Q: Which surface of the target, a bacterial DUF5619 domain-containing protein, does this nanobody cover?
Target: MKEIEIHTESAPDDYHAAQQIADEIAEKELGEFMLLSWYDKDRDFEAPQHSSECHLDSAIPGYVDYGHNHGAILKIDIDYGRFVYFYRGLDDTQDNEHIFDI
Starting binder: QVQLQESGGGLVQAGGSLRLSCAASERTSSIKVMGWFRQGPGKEREFAAAITWRGGSTYYADSVKGRFTISRDNDKNTVYLQMNSLKPDDTAVYYCAASRRPLSVLLSSEEEYDYWGQGTQVTVSS

A: It covers a largely hydrophobic patch with acidic residues at its edges. With each chain numbered sequentially, the binder's CDR3 residues L103 and V105 pair backbones with target L35, while CDR2 reaches target E32. All structures and binding changes here are computed rather than measured.

Q: Would S104D/S108I make a stronger or weaker binder?

A: Weaker, by prediction. In CDR3, S104 rests against target L35, while S108 has no consistent partner. The variant has no reliable pose, but placing a charge beside leucine may be costly.

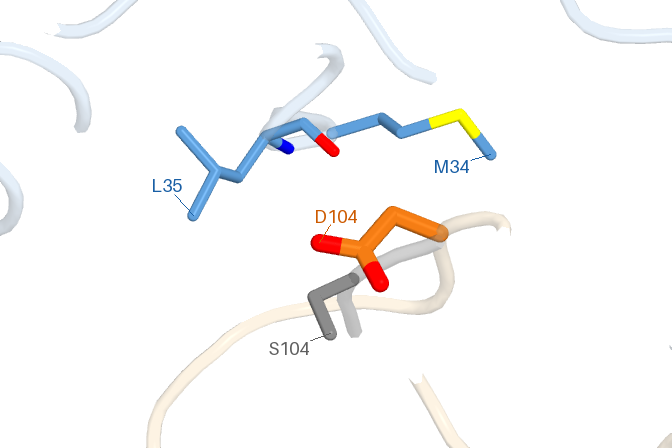
S104D near target M34 and L35, with the old side chain gray, the new one orange and target residues blue. Throughout, dashed lines are the polar contacts of just the one model drawn; some don't hold up in repeat predictions, and the text doesn't count them.

Q: Does S104D/L107R gain or lose affinity?

A: It loses predicted affinity. The original CDR3 residues touch target L35 and F100, respectively. Both replacements bring charge to hydrophobic partners, a plausible penalty, though their placement is uncertain.

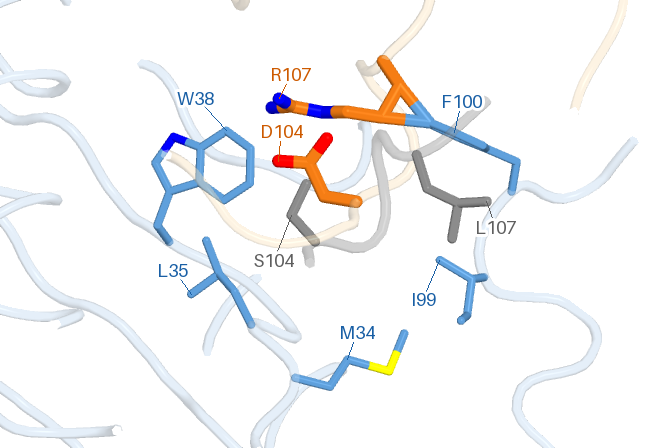
S104D/L107R near target L35, W38 and F100.

Q: Is binding gained or reduced with G55D/S104E?

A: Reduced, in the model, with no dependable pose. In CDR2, G55 makes a backbone hydrogen bond to target E32, which might repel aspartate. Position 104 again puts an acid by target L35, though never as a lone mutation.

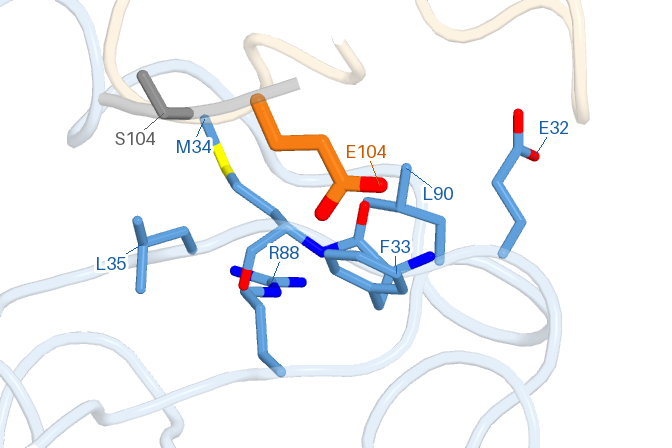
S104E, overlaid on the earlier pose, near target M34 and L35.

Q: My colleague thinks P102F/T-for-S at 104 with arginine at 108, that is P102F/S104T/S108R, binds more poorly than the start. Is that so?

A: No, it is predicted to bind more strongly and becomes the running best. In CDR3, F102 keeps proline's contacts with target D23 and F33 and adds E27. T104 stays against target L35, and R108 newly reaches target F100. Broader packing may outweigh the lost hydrogen bond from binder T52 to target E32, but no single mutation can take the credit.

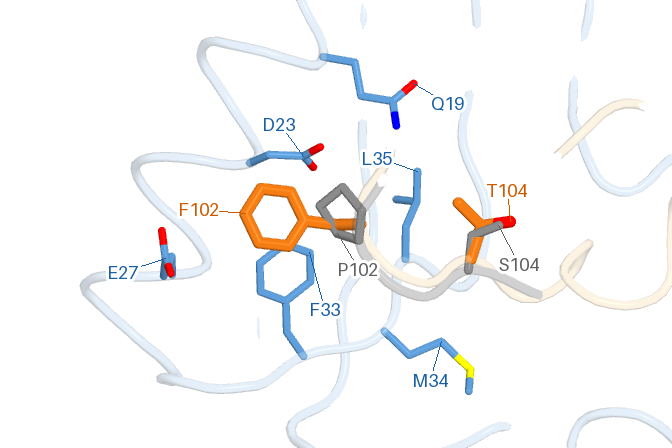
P102F/S104T near target D23, E27, F33 and L35.

Q: Were the binder to carry G56Y/F102L/L103G, how would it fare?

A: The prediction is far worse, with no settled pose. G56 only grazes target E32, but F102 lies against target D23, E27 and F33, and L103 against target M34 and L90. Shrinking both could sacrifice packing, and glycine may loosen the backbone pairing.

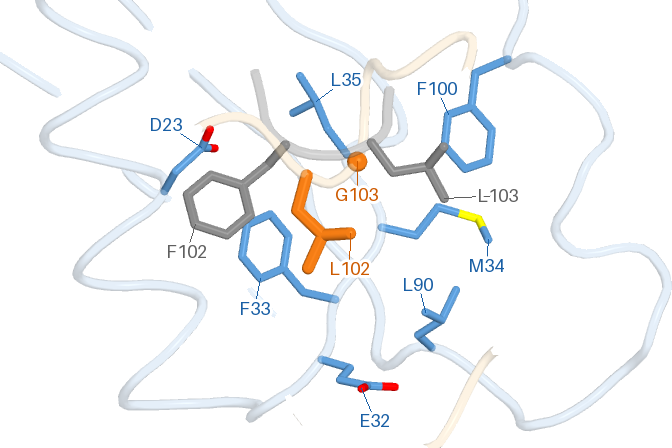
F102L/L103G near target F33, M34, L35 and L90.

Q: Can G55N/G56A/L107F be regarded as beneficial?

A: No, it is computed to be very detrimental. The glycines sit by target E32, and L107 touches target F100. The new contacts are uncertain, but the CDR2 turn may need backbone angles that glycine adopts most easily.

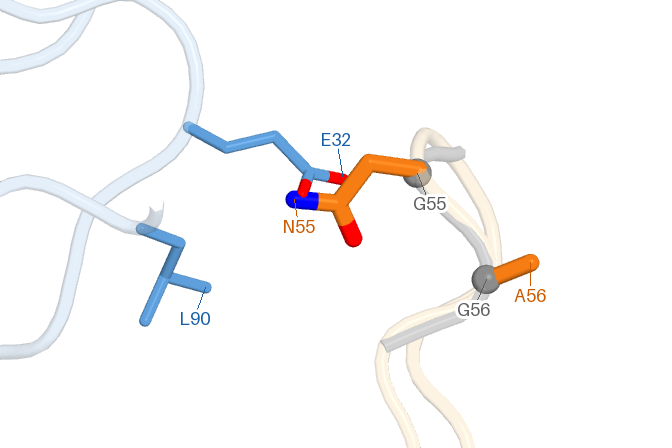
G55N/G56A, overlaid on the earlier pose, near target E32 and L90.

Q: Would R54S/Y59L be a stronger or weaker candidate?

A: Much weaker, the model suggests, and it cannot be placed reliably. In CDR2, R54 forms a salt bridge with target E27, and Y59 leans on target F100. Serine cannot keep that charge pairing, which may contribute.

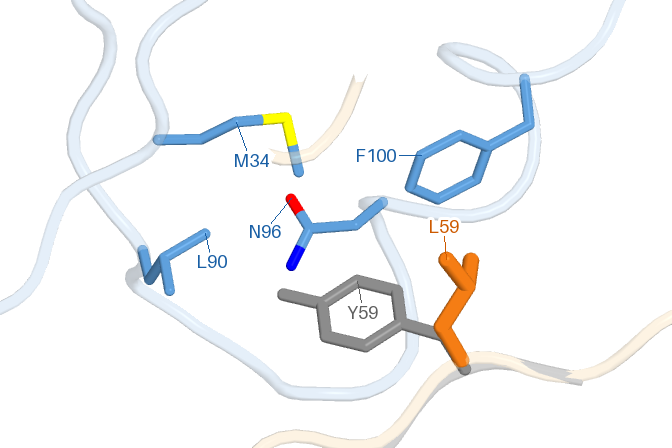
Y59L, overlaid on the earlier pose, near target M34, N96 and F100.

Q: Tell me whether T52Y/Y59L gains or loses affinity.

A: Neither; predicted affinity is about unchanged, so the running best stands. T52 merely brushes target E32, whereas Y52 contacts target E32 and L90 and hydrogen-bonds to the F33 backbone. L59 keeps target F100 and adds N96. Losses elsewhere, including binder L103's contact with target M34, may offset these gains.

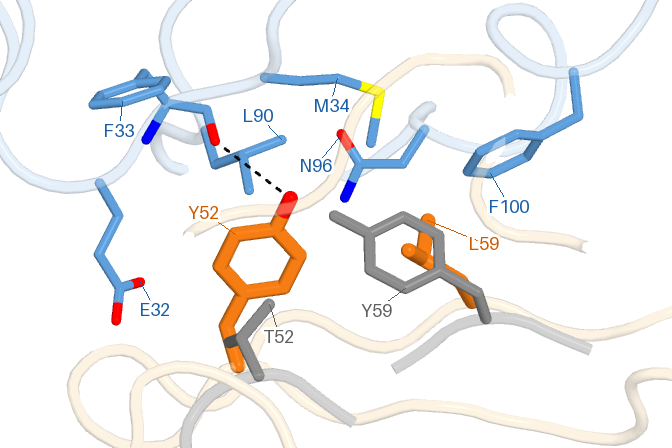
T52Y/Y59L near target E32, F33, L90, N96 and F100.

Q: Is binding gained or reduced with T52Y/L107F?

A: Gained, by a large predicted margin, and both mutations carry forward. Y52 again reaches target E32, L90 and the F33 backbone, while F107 replaces leucine against target F100. Binder K32 takes over R54's salt bridge to target E27, and R54 gains a backbone hydrogen bond to target E32. The previous variant also has Y52, so the difference may lie in aromatic packing at 107, keeping Y59, or both.

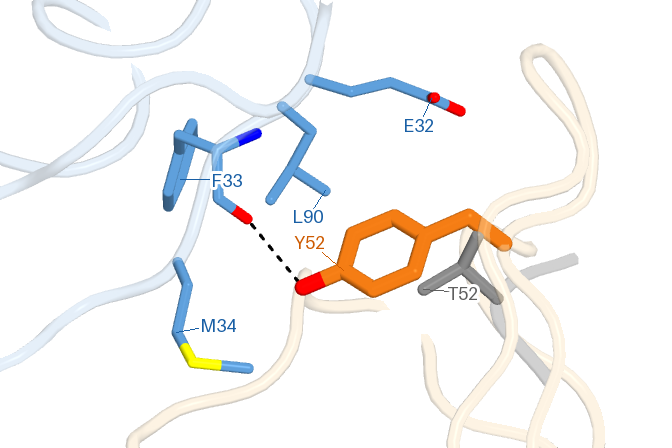
T52Y near target E32, F33 and L90.

Q: My colleague expects F102A/F107Q to bind more poorly than the running best. Do you agree?

A: Yes, far more poorly, according to the prediction. F102 covers target E27, E32 and F33, and F107 meets target F100. No trustworthy pose emerges, but removing both rings probably strips away much of that packing.

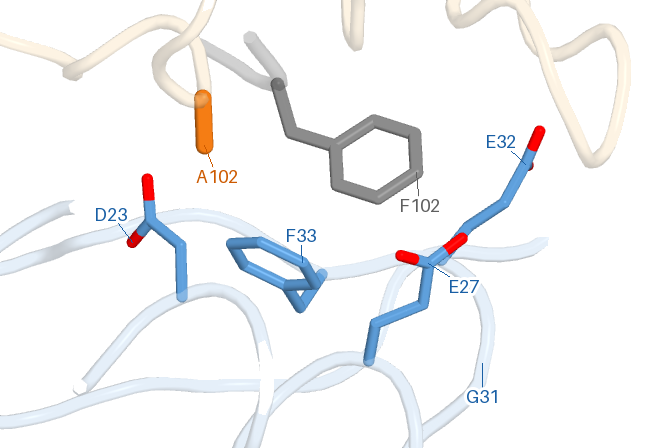
F102A near target E27, E32 and F33.

Q: How would the binder fare with F102N/L106M?

A: Much worse, as modelled, with its placement unresolved. Small, polar asparagine seems a poor substitute for the ring against target F33. Flexible methionine may also fit target W38 less well than CDR3's L106 does, but the effects cannot be separated.

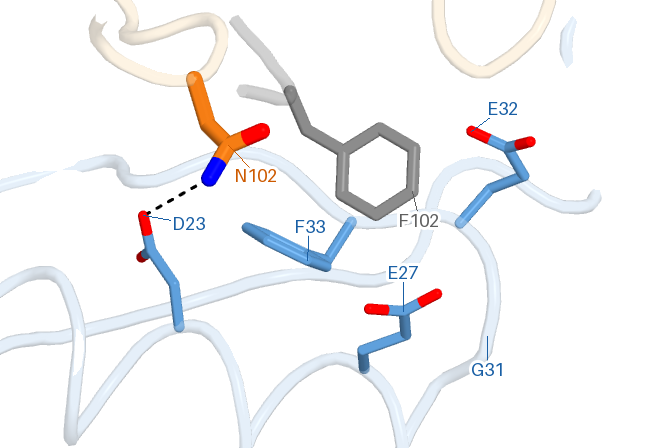
F102N near target E27, E32 and F33.

Q: Does G56Y/L103I help engagement of the target?

A: No, it is predicted to hurt greatly and gives no clear pose. G56 has no regular partner, while L103 touches target M34 and pairs with the L35 backbone. Isoleucine's branching near the backbone could disturb that fit, or tyrosine could strain the CDR2 turn.

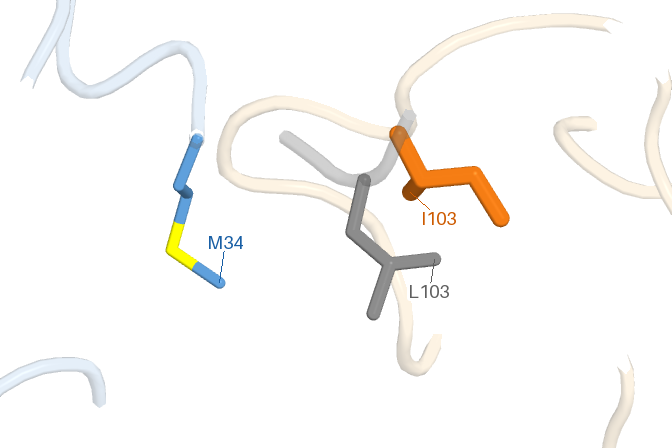
L103I, overlaid on the earlier pose, near target M34.

Q: Would Y52L/R101S/T104M be stronger or weaker?

A: Far weaker, by prediction, with uncertain contacts. Leucine lacks the ring and hydroxyl that Y52 presents near target F33, and methionine may crowd T104's place against target L35 and W38. R101, in CDR3, only skims target Q19 and D23.

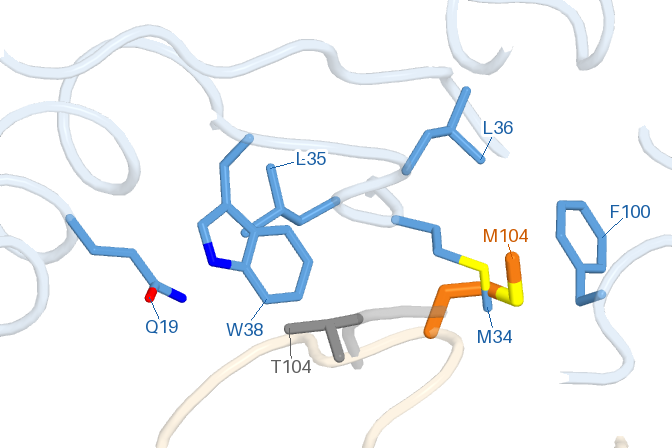
T104M, overlaid on the earlier pose, near target L35 and W38.

Q: Does G55L/F102L gain or lose affinity?

A: It loses a great deal of computed affinity and finds no convincing pose. Leucine at 55 may distort the backbone that bonds to target E32, while leucine at 102 offers less flat surface to target F33.

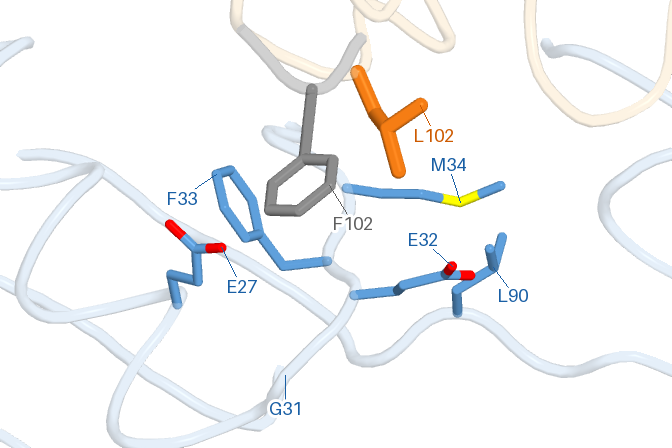
F102L near target E27, E32 and F33.

Q: Is binding gained or reduced with Y52T/T104S?

A: Sharply reduced, in the model. T52 hydrogen-bonds to target E32 but gives up tyrosine's contacts with target L90 and F33, and binder R54 loses its backbone bond. S104 retains target L35 and W38, so the contacts point toward position 52 without isolating it.

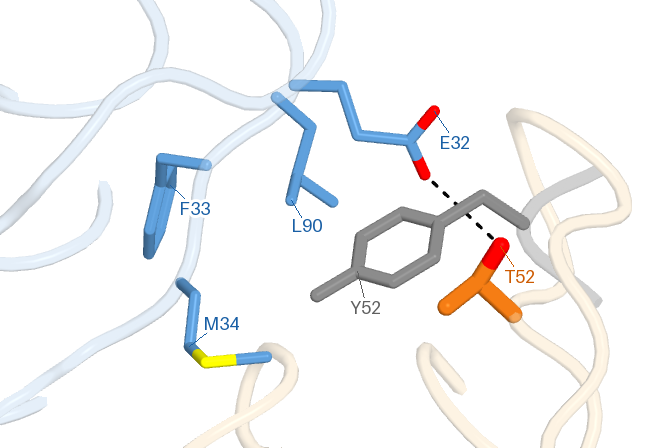
Y52T near target E32, F33 and L90.

Q: Does F102P/T104S/R108Y bind more poorly, as my colleague suspects?

A: Yes, predicted binding is much poorer. P102 keeps target F33 but loses E27 and E32, while S104 keeps threonine's partners. Y108 trades arginine's hydrogen bond to the target F100 backbone for packing against target F100 and I102. Binder R54 also loses its bond to target E32, and the new contacts apparently fail to compensate.

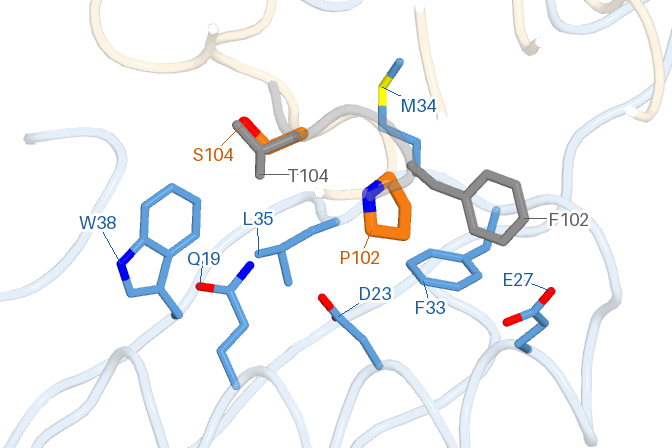
F102P/T104S near target E27, F33, L35 and W38.

Q: Were the binder to carry Y59L/L106F, how would it compare?

A: Better, the prediction says, making it the running best. F106 keeps leucine's contact with target W38 and extends to A47 and P48. L59 retains target M34 but drops E97, and binder S57 now meets target L90. The larger ring plausibly fills more of the hydrophobic surface, though either mutation could contribute.

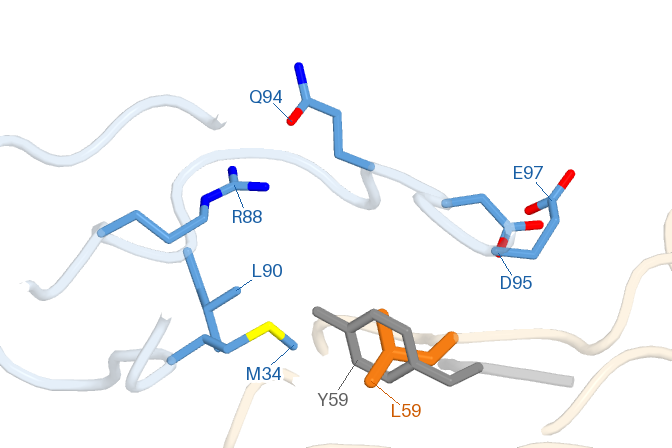
Y59L near target M34, L90 and E97.

Q: Which design is best overall?

A: The one carrying T52Y/Y59L/P102F/S104T/L106F/L107F/S108R, which has a confidently modelled interface and is predicted to bind far better than the start.
Final binder: QVQLQESGGGLVQAGGSLRLSCAASERTSSIKVMGWFRQGPGKEREFAAAIYWRGGSTLYADSVKGRFTISRDNDKNTVYLQMNSLKPDDTAVYYCAASRRFLTVFFRSEEEYDYWGQGTQVTVSS

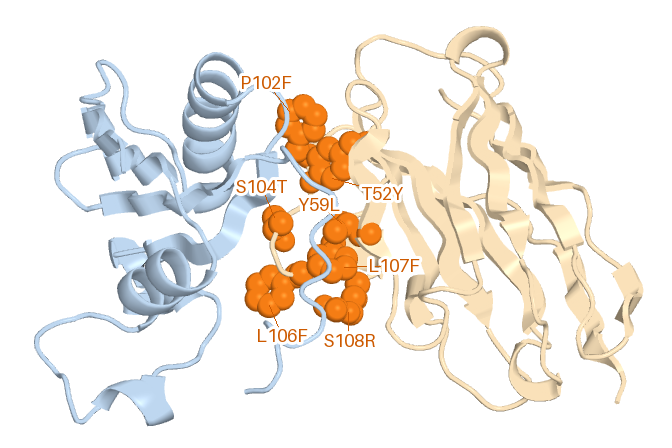
The final complex, with the target pale blue, the binder pale orange and side chains that differ from the start as orange spheres.

Q: What does this target want from a binder?

A: The predictions favor a CDR3 that pairs with the target L35 backbone through L103 and V105, with a small, uncharged threonine between them. Around this they favor aromatic rings: F102 on target F33, F106 on target W38 and P48, and F107 on target M34 and F100. Beside that core, Y52 reaches target L90 and the F33 backbone, R54 and G55 make backbone hydrogen bonds to target E32, and binder K32 pairs with target E27.

They disfavor variants with acids at binder position 104, smaller residues at 52 or 102, or replacements for G55, G56 or L103. Because every variant combines mutations, each of these preferences remains an inference.